Review of minibinder variants against a Streptomyces DUF7848 domain-containing protein

The target is a DUF7848 domain-containing protein from Streptomyces, or possibly one domain of it: MTDANVLLRQHQRDEHGGESTGRRIFRYVPYTIVQDASAQPEYEAYCVSGEEEDCGAGSGPCQAPGEVEEWQRRHTQETRHLRYRRSFADYAVLDRRAY

The starting design is an 80-residue minibinder: NRMTMDIKAGKFNVEVDVEIISPKRMILEFELDGMKVSLDVELVSPGRIRIKYEFGAGFEKALSHKNIIPEIVLKVLMRV

Co-folded model of the target and the binder:
Amino acid sequence: MTDANVLLRQHQRDEHGGESTGRRIFRYVPYTIVQDASAQPEYEAYCVSGEEEDCGAGSGPCQAPGEVEEWQRRHTQETRHLRYRRSFADYAVLDRRAY
Amino acid sequence: NRMTMDIKAGKFNVEVDVEIISPKRMILEFELDGMKVSLDVELVSPGRIRIKYEFGAGFEKALSHKNIIPEIVLKVLMRV
């Protein structure tokens, strides 16, 4: 049982004032998940070119995809490497709706 | 601690491999629209999670599924 699951059950209990919500087989909990507007997403790429060992060069965290793509273009121009892994990170908030 | 789930989100039905790293962190792996996706999901405070997406496609394709991926995360959280 993960702490995230415990937190979802806690939100459920708080809404109903301590009554058992029953076993999840009878009730869907109406949570929504939304992006946390207070945190900016981070974009990044890593070069994974190479046969036995990845190059490992990376763009570092950027605030927009275009900045990552510019880094990739430059890296390819300089090294002729063509394989990259990309990542994106953001935050989300779980919210219990009253509807 | 590992498990597999079938999740329906939007028009997709994906088989999600879940690995529990710690009480507050899990790794989800699945294939969405032909793209292999790895999510590192961490509970950072009550009701707040960080999701790191790793994918083998360009940003445009990954971002086209922006609303689907959080739905998958929520559905997994409700079942673990």
């Amino acid at each position: 049982m993960t702490d995230a699951n415990v937190l979802l059950r806690q939100h459920q209990r708080d809404e109903h004032g301590g009554e058992s919500t029953g076993r999840r087989i009878f009730r869907y909990v109406p949570y929504t998940i939304v992006q946390d507007a207070s945190a900016q997403p981070e974009y990044e790429a890593y070069c994974v070119s190479g046969e036995e060992e990845d190059c490992g060069a990376g763009s570092g965290p950027c605030q927009a995809p275009g900045e990552v793509e510019e880094w990739q273009r430059r890296h390819t121009q300089e090294t002729r490497h063509l394989r990259y892994r990309r990542s994106f990170a953001d935050y989300a908030v779980l919210d219990r709706r009253a509807y | 601690n590992r498990m597999t789930m079938d999740i329906k989100a939007g028009k997709f039905n994906v088989e999600v491999d879940v690995e529990i790293i710690s009480p507050k962190r899990m790794i989800l792996e699945f294939e969405l629209d032909g793209m292999k996706v790895s999510l590192d999901v961490e509970l950072v405070s009550p009701g707040r999670i960080r999701i790191k997406y790793e994918f083998g496609a360009g940003f445009e394709k990954a971002l086209s599924h922006k609303n689907i991926i959080p739905e998958i995360v929520l559905k997994v959280l409700m079942r673990v």

The site centres on the target strand running from Tyr84 to Leu94, whose backbone offers hydrogen bonds and whose side chains mix charged, aromatic and small groups. Neighbouring strands, loops and helices complete the surface. All structures here, and all judgements of whether a mutation helps, harms or preserves binding, are computed rather than measured.

The first variant makes E54W in the binder's fifth strand. The starting design cannot be placed reliably on the target, so Glu54 has no assignable contacts. Under E54W, predicted binding is essentially unaffected. The placement remains uncertain with an aromatic ring in place of the acid, and the starting design stays the running best.

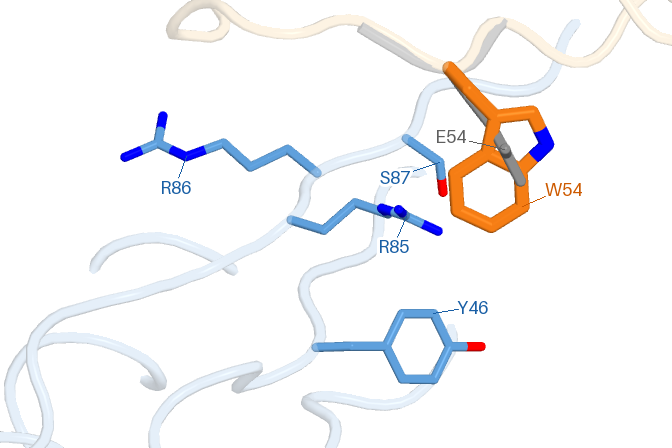
E54W is shown near target Tyr46, Arg85, Arg86 and Ser87, with the old binder laid onto the new pose, the old side chain gray, the new one orange and target residues blue. Each close-up shows one of several predicted models, with close polar atoms joined by dashes; a bond that most other predictions lack is treated as absent in the text.

F55I replaces the adjacent Phe55, whose partners are likewise unknown, with a branched aliphatic residue. Assuming the binder acquires it, the complex is expected to be about as stable as before. There is still no dependable pose to interpret, and the mutation is dropped.

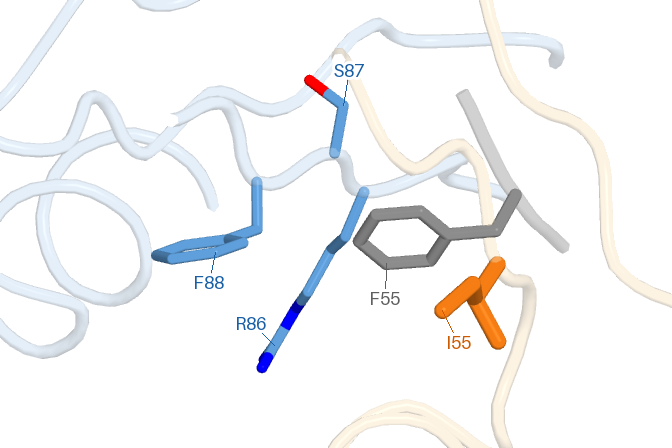
F55I is shown with target Arg86, Ser87 and Phe88.

Y53R puts a long, positive side chain on the same strand in place of Tyr53, which also has no defined contacts. Given Y53R, the model expects greatly improved binding. The binder now has a credible pose, with the backbone of Arg53 hydrogen bonded to that of target Phe88, as between paired strands. Arginine may suit the nearby target Asp90 better than tyrosine does, although no salt bridge appears in this variant. Y53R is carried forward.

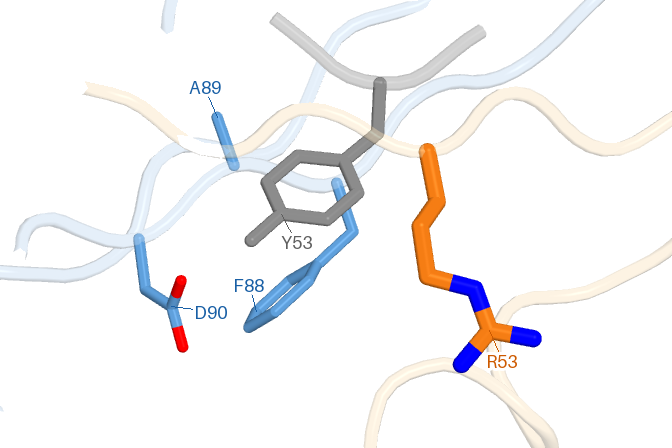
Y53R is shown with target Phe88, Ala89 and Asp90.

G56E alters the loop after that strand, where Gly56 makes no lasting contact with the target. This variant outperforms the running best in predicted binding and is kept. Glu56 forms salt bridges with target Arg83 and Arg85 and a backbone hydrogen bond to target Arg86. Binder Arg53 now lies against target Phe88 and pairs with target Asp90, while binder Arg50 leaves target Ala89 and binder Glu54 loses its bridge to target Arg85. An acid plausibly complements this basic patch, and replacing glycine may also steady the loop.

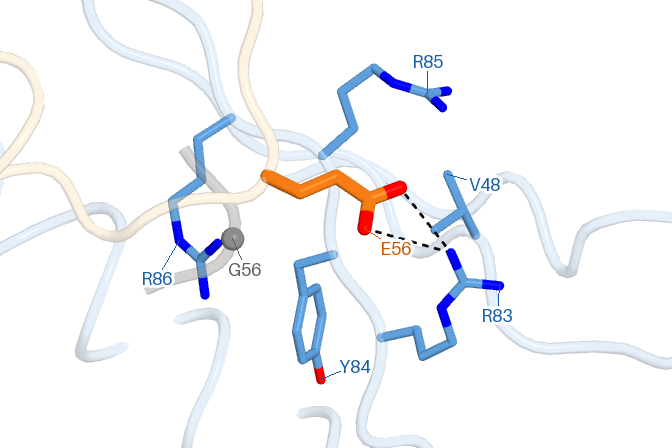
G56E is shown with target Val48, Arg83, Tyr84, Arg85 and Arg86.

G58P introduces a rigid residue at Gly58, a loop position that only grazes target Arg86. With it, the modelled complex seems just as tightly bound. Proline makes the same glancing contact, suggesting that stiffness here adds little, and glycine stays.

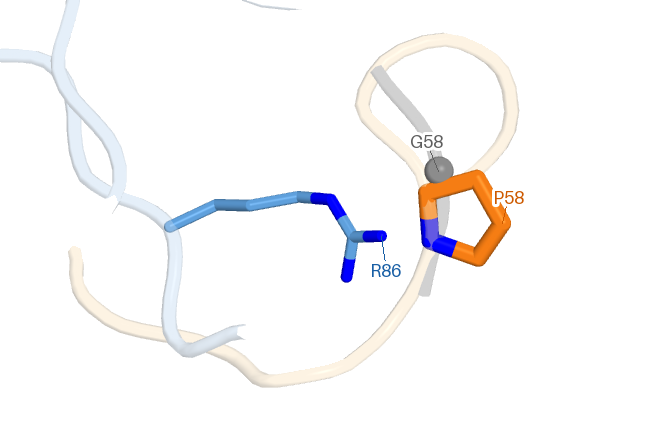
G58P is shown beside target Arg86.

F55W enlarges Phe55, which in the running best shares a backbone hydrogen bond with target Arg86 and rests against target Arg86, Ser87 and Phe88. If it is applied, binding is predicted to fall sharply. Tryptophan keeps all those contacts, and binder Lys52 gains one with target Ser87, so the contacts do not explain the loss. The larger ring may be hard to accommodate, and Phe55 is retained.

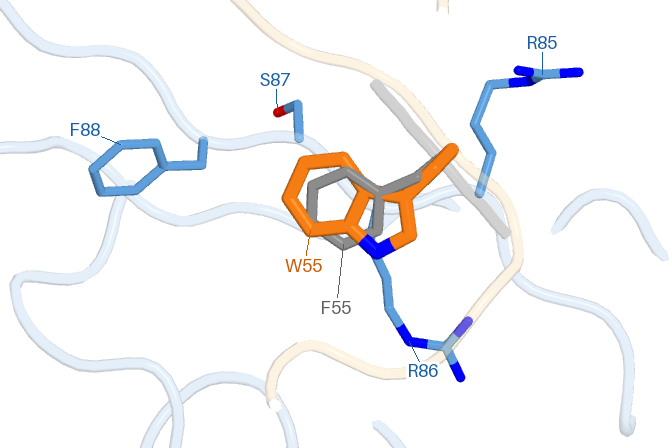
F55W is shown with target Arg85, Arg86, Ser87 and Phe88.

L43I, in the binder's fourth strand, reshapes a leucine that touches target Leu7. Under this mutation, computed binding is about the same. Isoleucine reaches target Ala4 as well as Leu7, but either hydrophobic shape apparently serves, and the running best is unchanged.

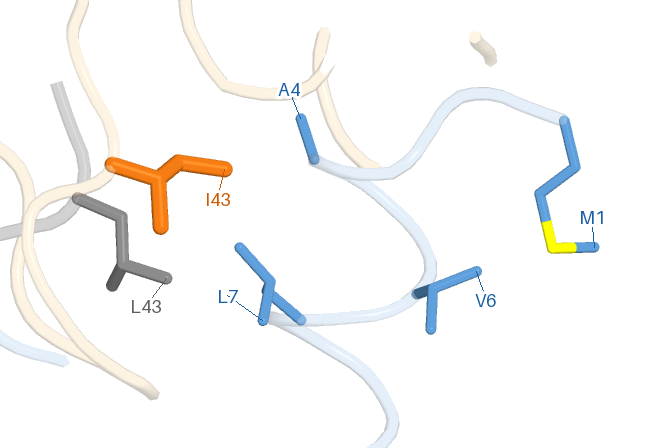
L43I is shown with target Met1, Ala4, Val6 and Leu7.

F55L swaps the ring lying along target Arg86 to Phe88 for a smaller aliphatic group. With the binder so altered, the complex is predicted to be as stable as before. Leucine keeps the backbone bond but packs only against target Ser87. The salt bridges of binder Arg53 and Glu56 disappear, while binder Arg50, Lys52 and Ala62 gain contact with target Ala89, Ser87 and Phe88, respectively. These shifts may offset one another, and the mutation is not adopted.

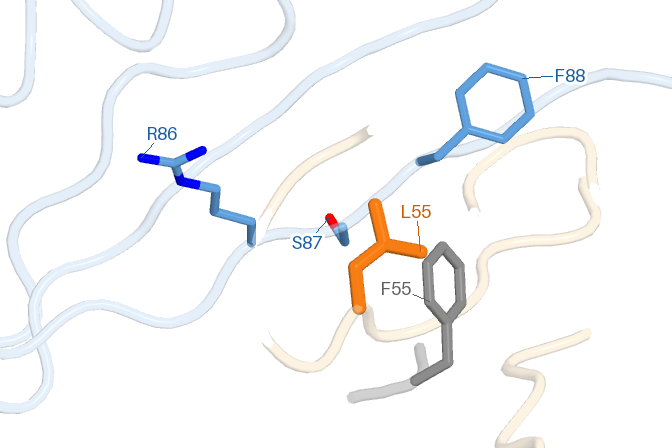
F55L is shown with target Arg86, Ser87 and Phe88, the old binder laid onto the new pose.

F59M changes the binder's helix, where Phe59 nestles among target Tyr43, Pro65, Val68 and Arg86. Given this mutation, the model expects greatly diminished binding. The binder no longer has a trustworthy placement. A broad, rigid ring probably anchors this largely hydrophobic patch in a way that flexible methionine cannot, so Phe59 stays.

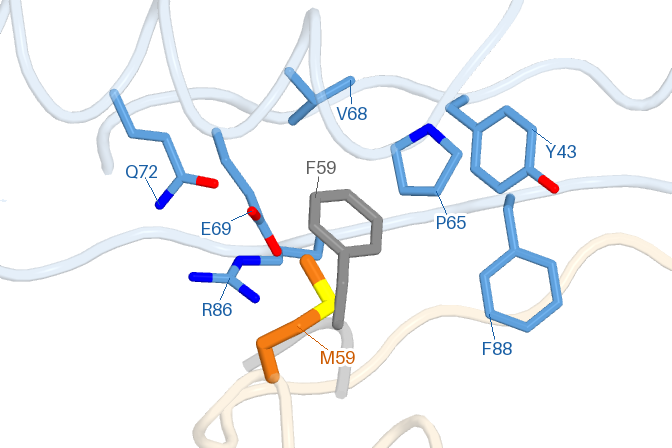
F59M is shown with target Tyr43, Pro65, Val68, Glu69, Gln72, Arg86 and Phe88.

V41W adds bulk in the fourth strand, where Val41 has no consistent target partner. The variant matches the running best in predicted binding. Trp41 meets target Thr2, binder Leu77 reaches target Thr2 and Asn5, and binder Lys52 touches target Ser87, but binder Leu74 loses target Tyr31. Extra contact near the target's N-terminus seems to bring no net benefit, and valine is kept.

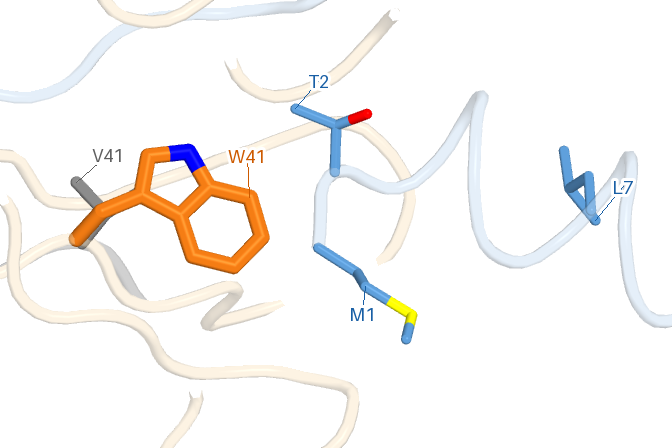
V41W is shown with target Met1, Thr2 and Leu7.

G47Q gives a side chain to Gly47, a loop residue bonded backbone to backbone with target Leu94. With it, the computed complex seems no tighter or looser. Glutamine preserves that hydrogen bond and adds no contact, consistent with a position that works through its main chain. The mutation is set aside.

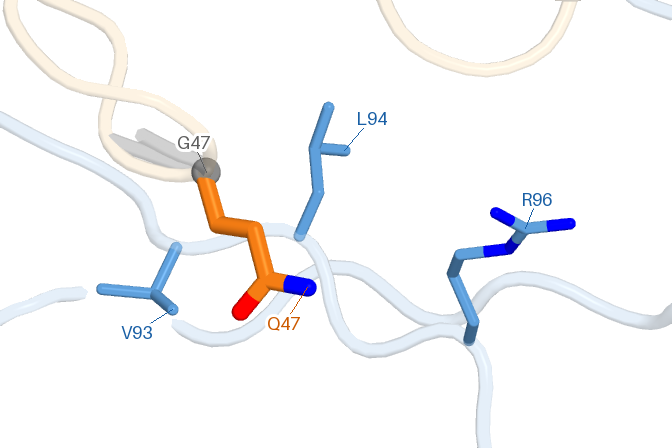
G47Q is shown with target Val93, Leu94 and Arg96.

F55Y adds a hydroxyl to the ring that rests on target Arg86, Ser87 and Phe88. If it is applied, predicted binding goes down steeply. Tyrosine retains the backbone bond to target Arg86 but loses the packing. Binder Glu56 and Ala57 also lose their backbone hydrogen bonds to that arginine, and Glu56 its salt bridge to target Arg83. Since leucine is tolerated and tryptophan is not, the docked binder appears to need a nonpolar residue no larger than phenylalanine here. Isoleucine, tried before there was a reliable pose, says little either way. Phe55 remains.

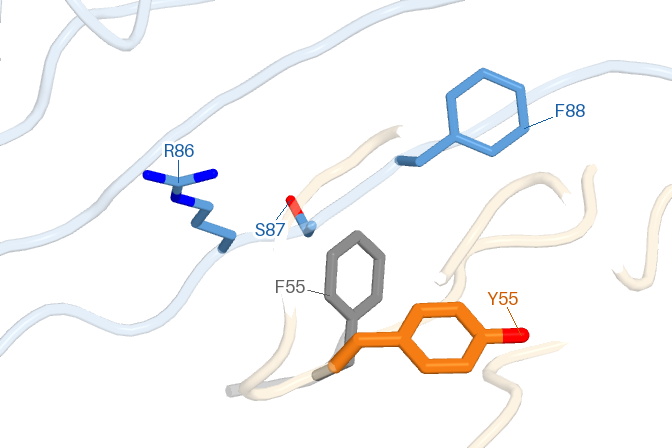
F55Y is shown with target Arg86, Ser87 and Phe88.

R79D reverses the charge at the end of the binder's helix, where Arg79 has no persistent target contact. Under R79D, modelled binding is effectively unchanged. Aspartate also finds no partner, which probably explains the indifference to charge, and it is not carried forward.

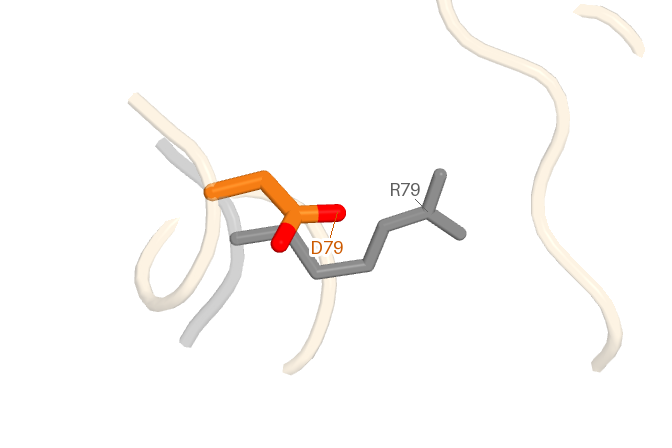
R79D is shown with no target residue close enough to draw.

P70Y replaces a proline within the binder's helix that touches target Ile33. Assuming the binder acquires it, the complex is expected to be more stable. Tyr70 spreads across target Ile33, Gln35 and Ala92 and hydrogen bonds to target Asp90, while binder Lys66 gains a hydrogen bond to target Gln35. A ring with a polar tip likely suits this mixed surface, and removing proline may also favor a regular helix, though this variant cannot separate the two effects. It becomes the running best.

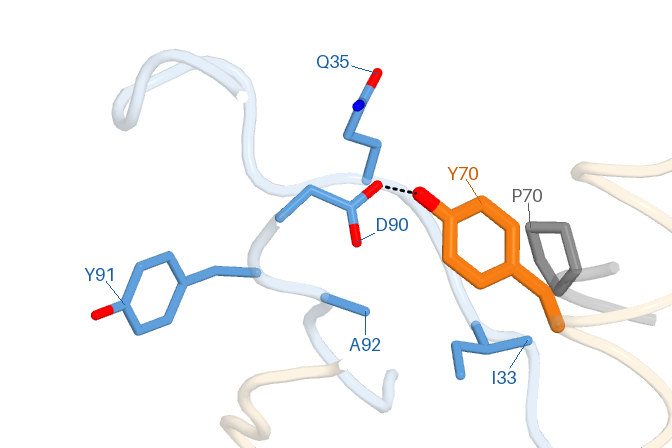
P70Y is shown with target Ile33, Gln35, Asp90, Tyr91 and Ala92.

I49L alters the fifth strand, where Ile49 both packs against target Ala92 and pairs with its backbone. Given I49L, the model expects much the same binding. The backbone bond survives, the side chain's contact shifts to target Leu94, and binder Val73 meets target Ile33. This looks like an even exchange of hydrophobic contacts, and isoleucine stays.

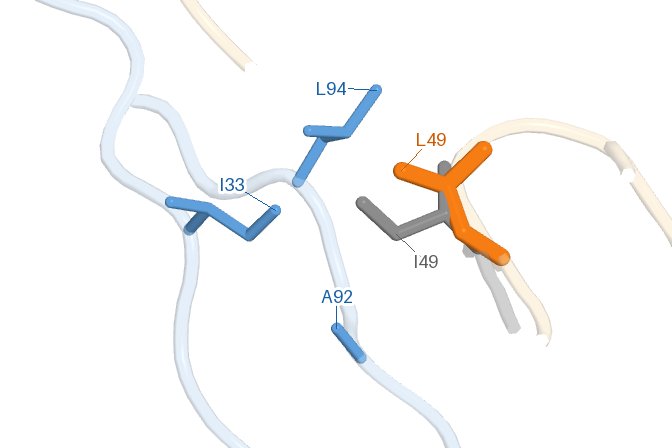
I49L is shown with target Ile33, Ala92 and Leu94.

A62L lengthens Ala62, a helix residue with no stable target contact in the running best. The binder carrying it is predicted to outperform that design. Leu62 reaches target Phe88, probably filling space beside the ring that alanine leaves open, and the mutation is kept.

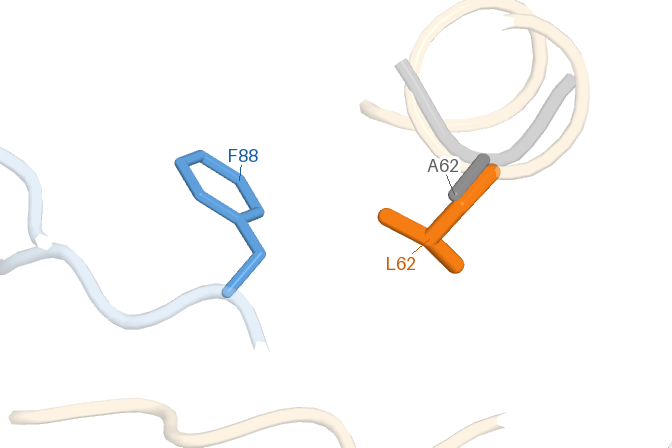
A62L is shown beside target Phe88.

The best design overall combines Y53R, G56E, P70Y and A62L: NRMTMDIKAGKFNVEVDVEIISPKRMILEFELDGMKVSLDVELVSPGRIRIKREFEAGFEKLLSHKNIIYEIVLKVLMRV

It is predicted to bind far better than the starting design, and its interface is modelled with confidence.

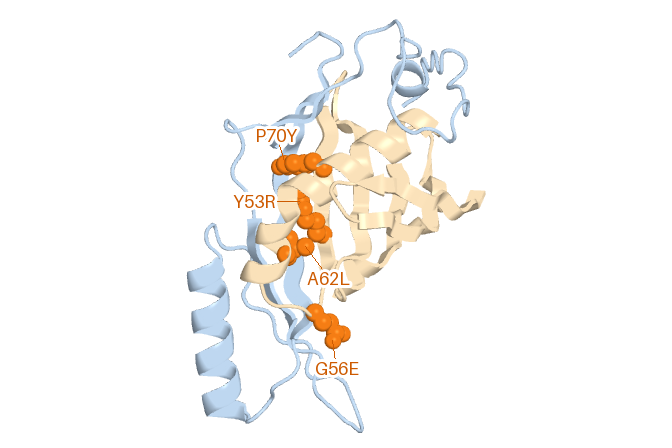
The whole final complex is shown with the target pale blue, the binder pale orange and the side chains that differ from the start as orange spheres.

For this target, the predictions favor a binder that pairs a strand with the target's and lays a helix over the adjoining side chains. Binder Gly47, Ile49, Ile51, Arg53 and Phe55 make backbone hydrogen bonds with target Leu94, Ala92, Asp90, Phe88 and Arg86, respectively. Along this edge, the preferred charges are complementary, with arginine at binder position 53 near target Asp90 and glutamate at 56 near target Arg83 and Arg85. Binder Arg48 also pairs with target Asp36, though no variant tests its contribution.

On the binder's helix, the predictions favor phenylalanine at 59 against target Tyr43, Pro65 and Val68, leucine at 62 to help enclose target Phe88, and tyrosine at 70 to span target Ile33, Gln35 and Asp90. Binder position 55 does best with a moderately sized nonpolar residue, either phenylalanine or leucine. The mutations tried at binder positions 41, 43, 47, 49, 58 and 79 make little computed difference, even where they add contacts. The substitutions to avoid, on these predictions, are tryptophan or tyrosine at 55 and methionine in place of the ring at 59.